# Nanobody mutations at the interface with phosphocarrier protein HPr

The target is phosphocarrier protein HPr: MLRAALLTIQTAQNIVIVQEVVVKNQAGLHTRPAAAVVKLASRFKSDFFIEMQGVVINAKSIIGVMSLAAPKGTKLTLKLDGEDADEAARQLVEFFEQGFGEQ

The starting nanobody: EVQLVESGGGLVQPGGSLRLSCAASGFTGSVIEDGWFRQAPGQEREFVAIIKSPDGSTDYSDSAEGRFTISRDNAKNTVYLQMNSLKPEDTGVYFCARYELVRGNRGHEVWGQGTQVTVSS

Predicted complex (target, then binder):
């Protein structure tokens, strides 16, 4: 399941992770989980972007992530780029898979 | 060239009201969302309220729900935050932010400089 969605692009100096996730919680990526995603992402040095329906946002931007307003079932593409990108991706993907700790 | 300018902050007693304004200028992209955020000393900047374009739907933090109202006047290109029943915990610097799409699909965020709100007796 999760392994089938994982794409990894690696460079000589940085790790680039491209991973698809699906919004799992009933309320979707509303303002509270958006803030939590940004807080988690800010713990890592890697750049973090989310693409939804052709629109790419900086996922360390709280207003940017809130603007997605992605409902349950929405497919998002996460892109992490940096020396800690593999750990960042693992924690962020897990957070999405757990529905942001919400039903 | 793009700019957001907050105003309306000040000192107010608990239970009082303030109306913050955020005047936008120089924007040429498609506005997706405007919001208000706040930061108390020693704390992280936190979400207060957002208003989406074009439908005007709004959302609030738990602490703001029922007390604060975000609104927009498109003719004046200004976003407001009406703050009622203010508490000392509302003290902080209030920032407005705008998220727009430029060149069709690139997200661009802009922040204002902030306006101080102090709630104390």
């Amino acid at each position: 399941m999760l392994r089938a969605a994982l794409l990894t692009i690696q460079t000589a100096q940085n790790i680039v992770i491209v991973q698809e996730v699906v919004v799992k919680n009933q309320a979707g990526l509303h303002t509270r989980p958006a803030a939590a995603v940004v807080k988690l992402a800010s713990r890592f040095k890697s750049d973090f972007f989310i693409e939804m329906q052709g629109v790419v946002i900086n996922a360390k931007s709280i207003i940017g992530v809130m603007s997605l307003a992605a409902p349950k079932g929405t497919k998002l593409t996460l892109k992490l780029d940096g020396e800690d990108a593999d750990e960042a991706a693992r924690q962020l993907v897990e957070f999405f898979e757990q529905g942001f700790g919400e039903q | 060239e793009v700019q957001l300018v907050e105003s309306g902050g000040g000192l107010v007693q608990p239970g009082g009201s303030l109306r913050l304004s955020c005047a936008a200028s120089g924007f040429t992209g498609s506005v997706i969302e405007d919001g208000w955020f706040r930061q108390a000393p020693g704390q992280e900047r936190e979400f207060v309220a957002i208003i989406k374009s074009p439908d005007g739907s709004t959302d609030y933090s738990d602490s703001a729900e029922g007390r604060f109202t975000i609104s927009r006047d498109n003719a004046k290109n200004t976003v407001y935050l009406q703050m009622n029943s203010l508490k000392p915990e509302d003290t902080g610097v209030y920032f407005c932010a705008r998220y727009e799409l430029v060149r069709g699909n690139r997200g661009h965020e802009v922040w204002g400089q902030g306006t101080q709100v102090t709630v104390s007796s």

All structures and binding outcomes here are computational predictions rather than measurements.

## CDR1 and CDR3 along the target's strand and helix

The first design changes binder aspartate 34 to leucine and tyrosine 99 to serine (numbered sequentially along the chain, with no antibody scheme). It ranks about level with the start, which remains the incumbent, the best design so far. Asp34 in CDR1 only grazes target Ile63, and Leu34 has no consistent contact. Tyr99 in CDR3 lies against target Ile57, Ile63, Gly64 and Ser67, whereas Ser99 just brushes Ser61 and Ile63. The nanobody also docks differently, so the tie does not show that the tyrosine is dispensable in the original pose.

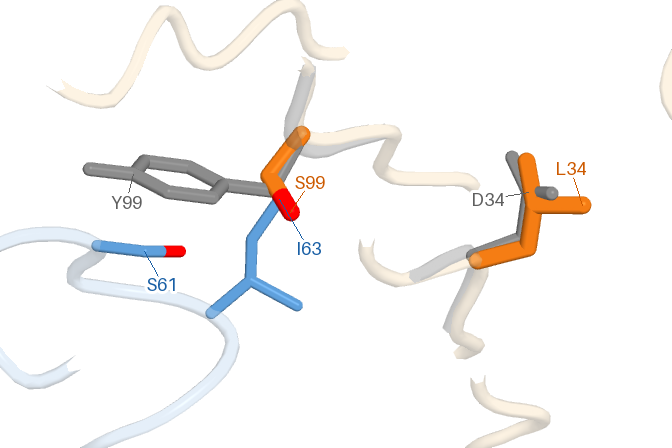
Aspartate 34 to leucine and tyrosine 99 to serine, with the old binder laid onto the new pose, old side chains in gray, new ones in orange, and target Ser61 and Ile63 in blue. The close-ups each come from a single predicted structure, whose polar contacts are dashed; the text follows the consensus of the predictions, so the two can differ.

Mutating asparagine 105 to glycine in CDR3 gives a design that ranks worse. Asn105 lightly touches target Gly54, Val55 and Val56, and with glycine the nanobody cannot be placed reliably. Such faint contacts explain little, though glycine's extra backbone freedom may loosen the loop beside the target's strand.

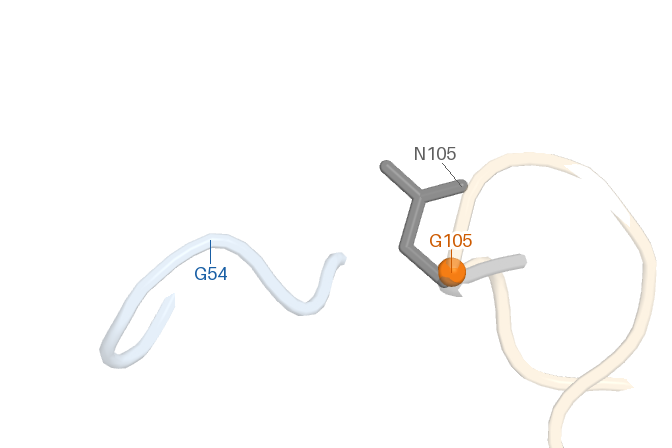
Asparagine 105 to glycine near target Gly54, with the variant laid onto the incumbent's pose.

With binder glutamate 109 changed to valine, the modelled interface deteriorates. Glu109 hydrogen-bonds to target Ser61, just ahead of the helix carrying Ile62 and Ile63. A valine side chain cannot make that bond, which may be why the variant has no convincing bound arrangement.

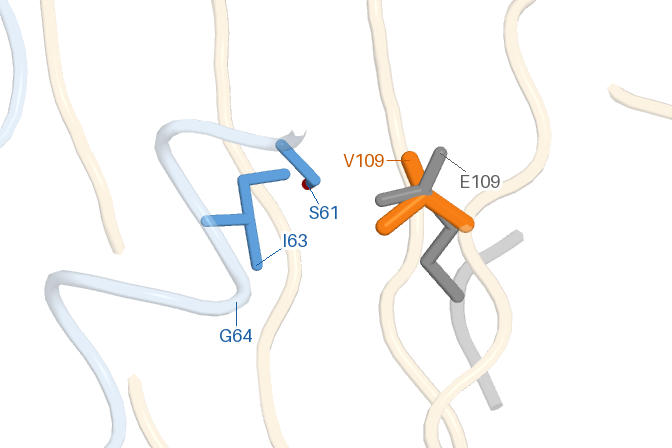
Glutamate 109 to valine, shown with target Ser61, Ile63 and Gly64.

In CDR1, glutamate 33 to histidine ranks worse than the incumbent. Glu33 rests on target Ile63, Met66 and Ser67, while the histidine variant's position is uncertain. A rigid ring plausibly fits this helical surface less easily than a flexible chain does.

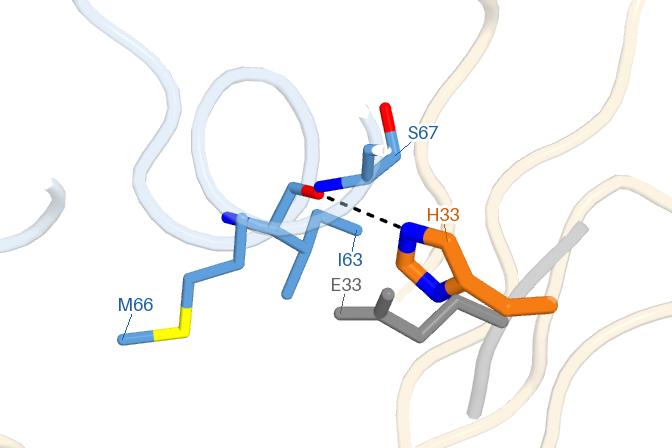
Glutamate 33 to histidine beside target Ile63, Met66 and Ser67.

The next design pairs binder glutamate 33 to arginine with tyrosine 99 to phenylalanine, and it ranks worse. Both original residues contact target Ile63 and Ser67, and no dependable pose emerges once they are replaced. One mutation lengthens a side chain and reverses its charge, and the other removes a hydroxyl, but this design cannot separate their effects.

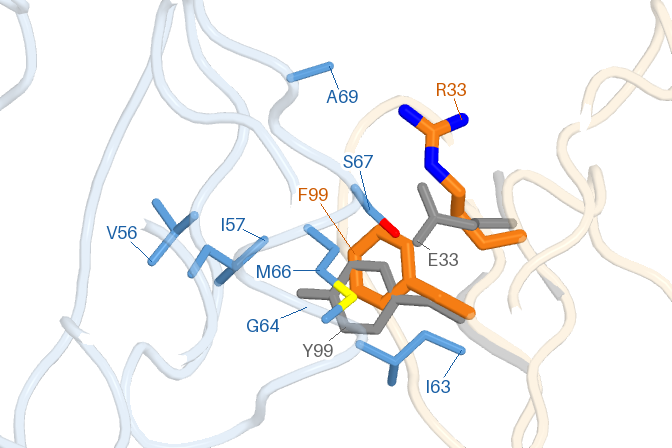
Glutamate 33 to arginine and tyrosine 99 to phenylalanine, with target residues including Ile57, Ile63, Met66 and Ser67.

The modelled interface deteriorates when CDR1 glycine 35 is mutated to methionine. Gly35 only just reaches target Ile63, so a longer hydrophobic side chain could in principle add packing. Instead, the docking becomes uncertain, which suggests there is little room for one.

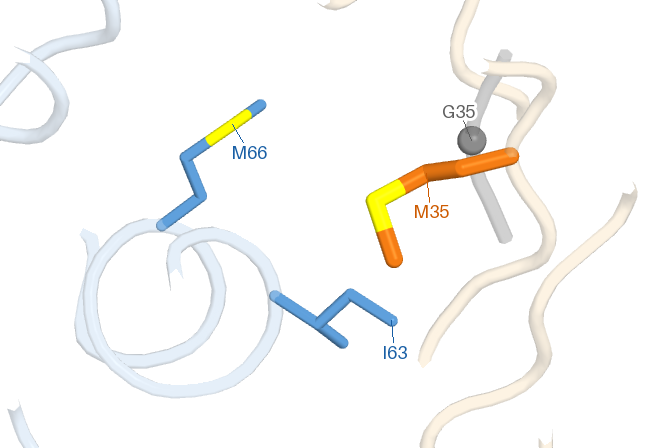
Glycine 35 to methionine next to target Ile63 and Met66.

Back in CDR3, leucine 101 to arginine ranks worse. Leu101 makes a hydrophobic contact with target Val55, and the arginine variant has no well-defined pose. The likely problem is that valine offers nothing to compensate a charged group for being shielded from water.

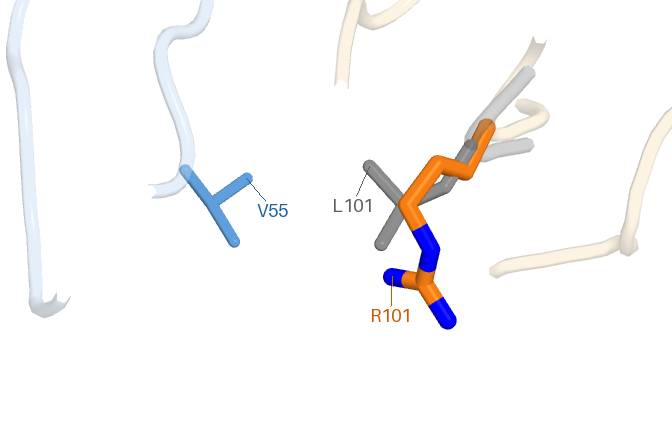
Leucine 101 to arginine beside target Val55.

Combining binder glycine 35 to alanine with asparagine 105 to valine yields a worse-ranking design. The original residues skim target Ile63 and the Gly54 to Val56 stretch, respectively, and the new complex is too uncertain to read contacts from. Crowding at 35 or a poorly suited branched residue at 105 could be responsible, but neither mutation is tested alone.

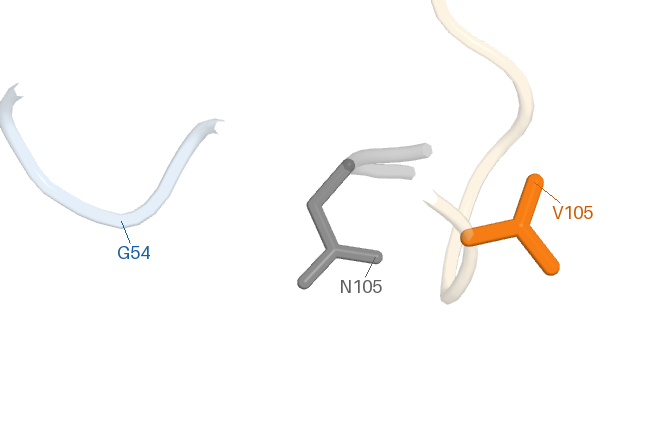
Asparagine 105 to valine near target Gly54, with the variant superimposed on the incumbent's pose.

On its own, binder glutamate 33 to arginine ranks worse. Glutamate's packing against target Ile63, Met66 and Ser67 gives way to an unreliable placement, so arginine is harmful even without Phe99. Together with the histidine result, this hints that bulky residues fit poorly here, although charge could also matter.

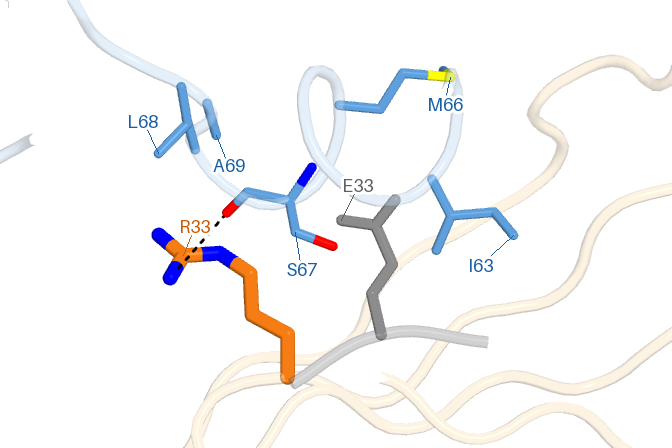
Glutamate 33 to arginine, with target Ile63 and Met66 through Ala69.

Changing binder tyrosine 99 to leucine improves the modelled interface greatly, and this design becomes the incumbent. Leu99 keeps the packing on target Ile63 and Gly64 but gives up that on Ile57 and Ser67. Meanwhile, binder Asn105 gains a backbone-to-backbone hydrogen bond with target Val56.

A reasonable inference is that the smaller hydrophobic residue lets CDR3 settle against the target's strand while still covering the helix. Shrinking alone may not be enough, since the earlier design with Ser99 and Leu34 only ties with the start. Note that a side chain touching more of the target is not necessarily the better choice.

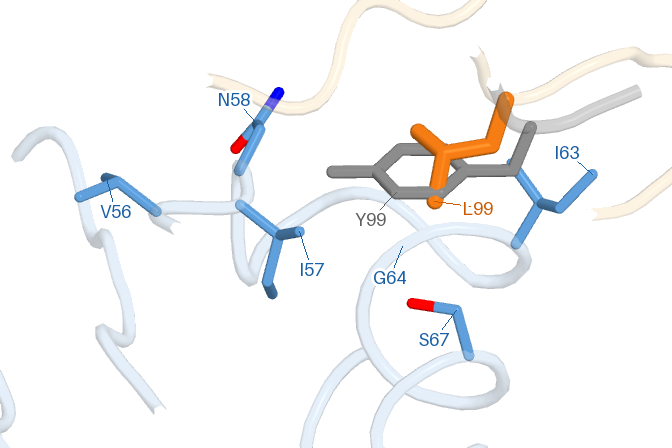
Tyrosine 99 to leucine, with target residues including Val56, Ile57, Ile63, Gly64 and Ser67.

On the Leu99 background, CDR3 mutations alanine 97 to arginine and asparagine 105 to glycine together rank far worse. In the incumbent, Ala97 grazes target Ile63 and Asn105 makes its backbone bond to target Val56, but the variant cannot be docked with confidence. Glycine has the backbone atoms for that bond, so any harm it does probably comes through loop shape or flexibility. Arginine may also crowd the base of the loop, and the share due to each is unknown.

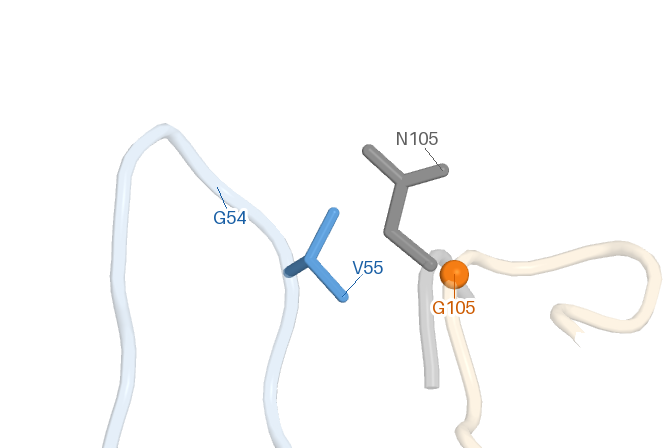
Asparagine 105 to glycine near target Gly54 and Val55, with the variant laid onto the incumbent's pose.

## CDR1 and CDR2 around target Ser67

Binder glutamate 33 to valine, together with proline 54 to serine, ranks better, and both mutations are carried forward. Val33 sits against target Ile63 and Ser67, as Glu33 does in the Leu99 design. Position 54 in CDR2 makes no lasting contact before or after.

Elsewhere, binder Asp59 gains packing on target Thr31, while binder Glu44 loses a salt bridge with target Lys39 and Leu99 stops packing on target Ile63. A smaller, neutral residue at 33 may suit this uncharged patch, but the contact changes are mixed and an indirect effect of Ser54 cannot be excluded.

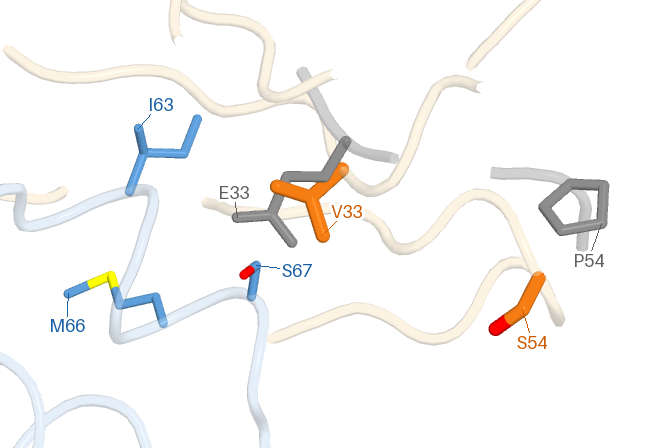
Glutamate 33 to valine and proline 54 to serine, shown with target Ile63, Met66 and Ser67.

With binder valine 33 mutated to serine, the modelled interface improves, making this the new incumbent. Valine's packing on target Ile63 and Ser67 is replaced by a hydrogen bond to Ser67. This time the mutation is isolated, and the likely advantage is a compact side chain that gives the target serine a polar partner.

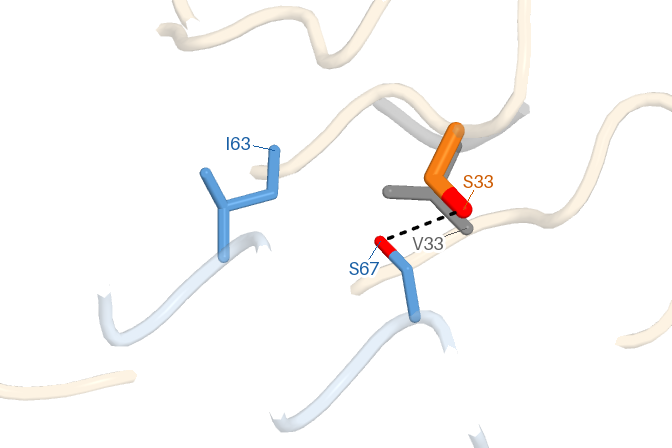
Valine 33 to serine beside target Ile63 and Ser67.

Taking binder serine 33 to arginine ranks far worse. The incumbent's hydrogen bond to target Ser67 has no identifiable replacement, because the variant lacks a trustworthy pose. The results at 33 fit a shortage of space: histidine and arginine fare badly, flexible glutamate is tolerated, and the shorter valine and serine appear in better designs.

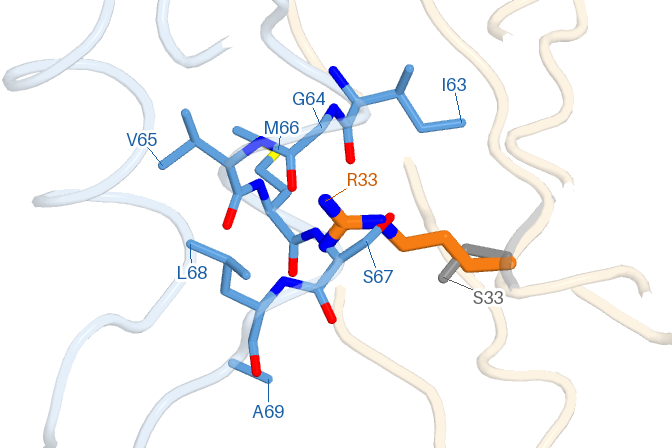
Serine 33 to arginine along target Ile63 through Ala69, with the variant superimposed on the incumbent's pose.

## The target surface from Ser61 to Met66

The modelled interface deteriorates sharply when CDR2 isoleucine 50 is changed to alanine. Ile50 nestles against target Ile63 and Met66, whereas Ala50 keeps no stable contact, and binder Asp59 also loses its packing on target Thr31. A lone methyl group probably cannot reach this hydrophobic patch. Positions 33 and 50 face the same helix yet appear to need quite different amounts of bulk.

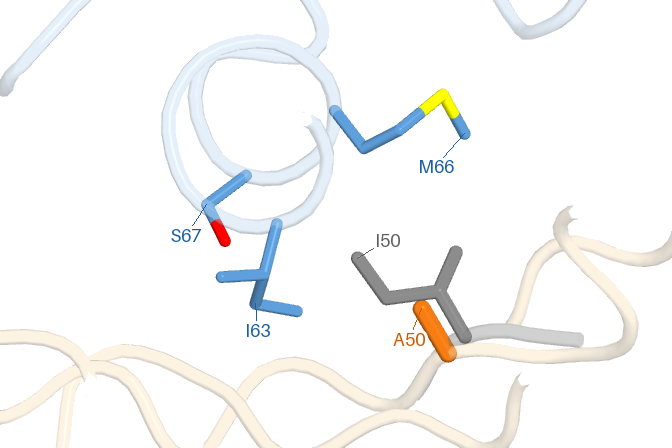
Isoleucine 50 to alanine, with target Ile63, Met66 and Ser67.

A design with binder isoleucine 50 to serine and glutamate 109 to glutamine ranks far worse. In the incumbent, Ile50 covers target Ile63 and Met66, while Glu109 hydrogen-bonds to target Ser61 and leans on Ile63. The variant's placement is unresolved. Given the alanine result, lost hydrophobic bulk at 50 is a plausible cause. Glutamine can still form hydrogen bonds, and its own effect is not isolated.

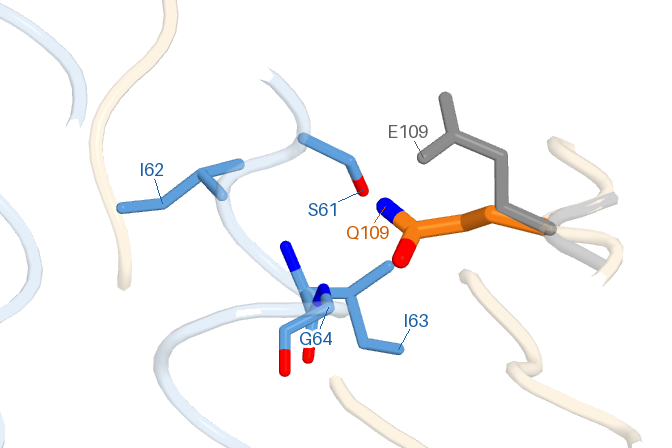
Glutamate 109 to glutamine near target Ser61 through Gly64, with the variant laid onto the incumbent's pose.

## The interface as a whole

The best design carries glutamate 33 to serine, proline 54 to serine and tyrosine 99 to leucine. It ranks far better than the start, and its interface is predicted with confidence.

Its sequence: EVQLVESGGGLVQPGGSLRLSCAASGFTGSVISDGWFRQAPGQEREFVAIIKSSDGSTDYSDSAEGRFTISRDNAKNTVYLQMNSLKPEDTGVYFCARLELVRGNRGHEVWGQGTQVTVSS

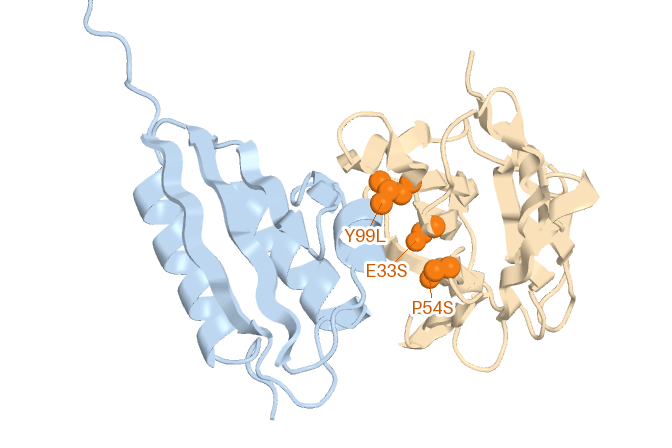
The whole final complex, with the target in pale blue, the binder in pale orange and the side chains that differ from the start as orange spheres.

Against HPr, the predictions favor hydrophobic cover for target Ile62, Ile63 and Met66. Binder Ile50 has the clearest support from mutation. The framework aromatics Phe37, Phe47 and Trp111 also lie on this patch, though none is varied here.

Along the target's strand, the favored CDR3 has a hydrophobic Leu101 on target Val55 and backbone hydrogen bonds from Asn105 and Gly107 to target Val56. At binder position 99, over target Gly64, a medium-sized aliphatic leucine is preferred to tyrosine.

The predictions also favor well-placed polar partners: a small serine at binder position 33 for target Ser67, and a hydrogen-bonding glutamate at 109 for target Ser61. Binder Asp59 on target Thr31 and the salt bridge from binder Asp62 to target Arg32 complete the modelled interface, with their importance untested.

The changes to avoid, according to these predictions, are histidine or arginine at binder position 33, bulk at 35, a short side chain at 50, arginine at 101, glycine at 105 and valine at 109.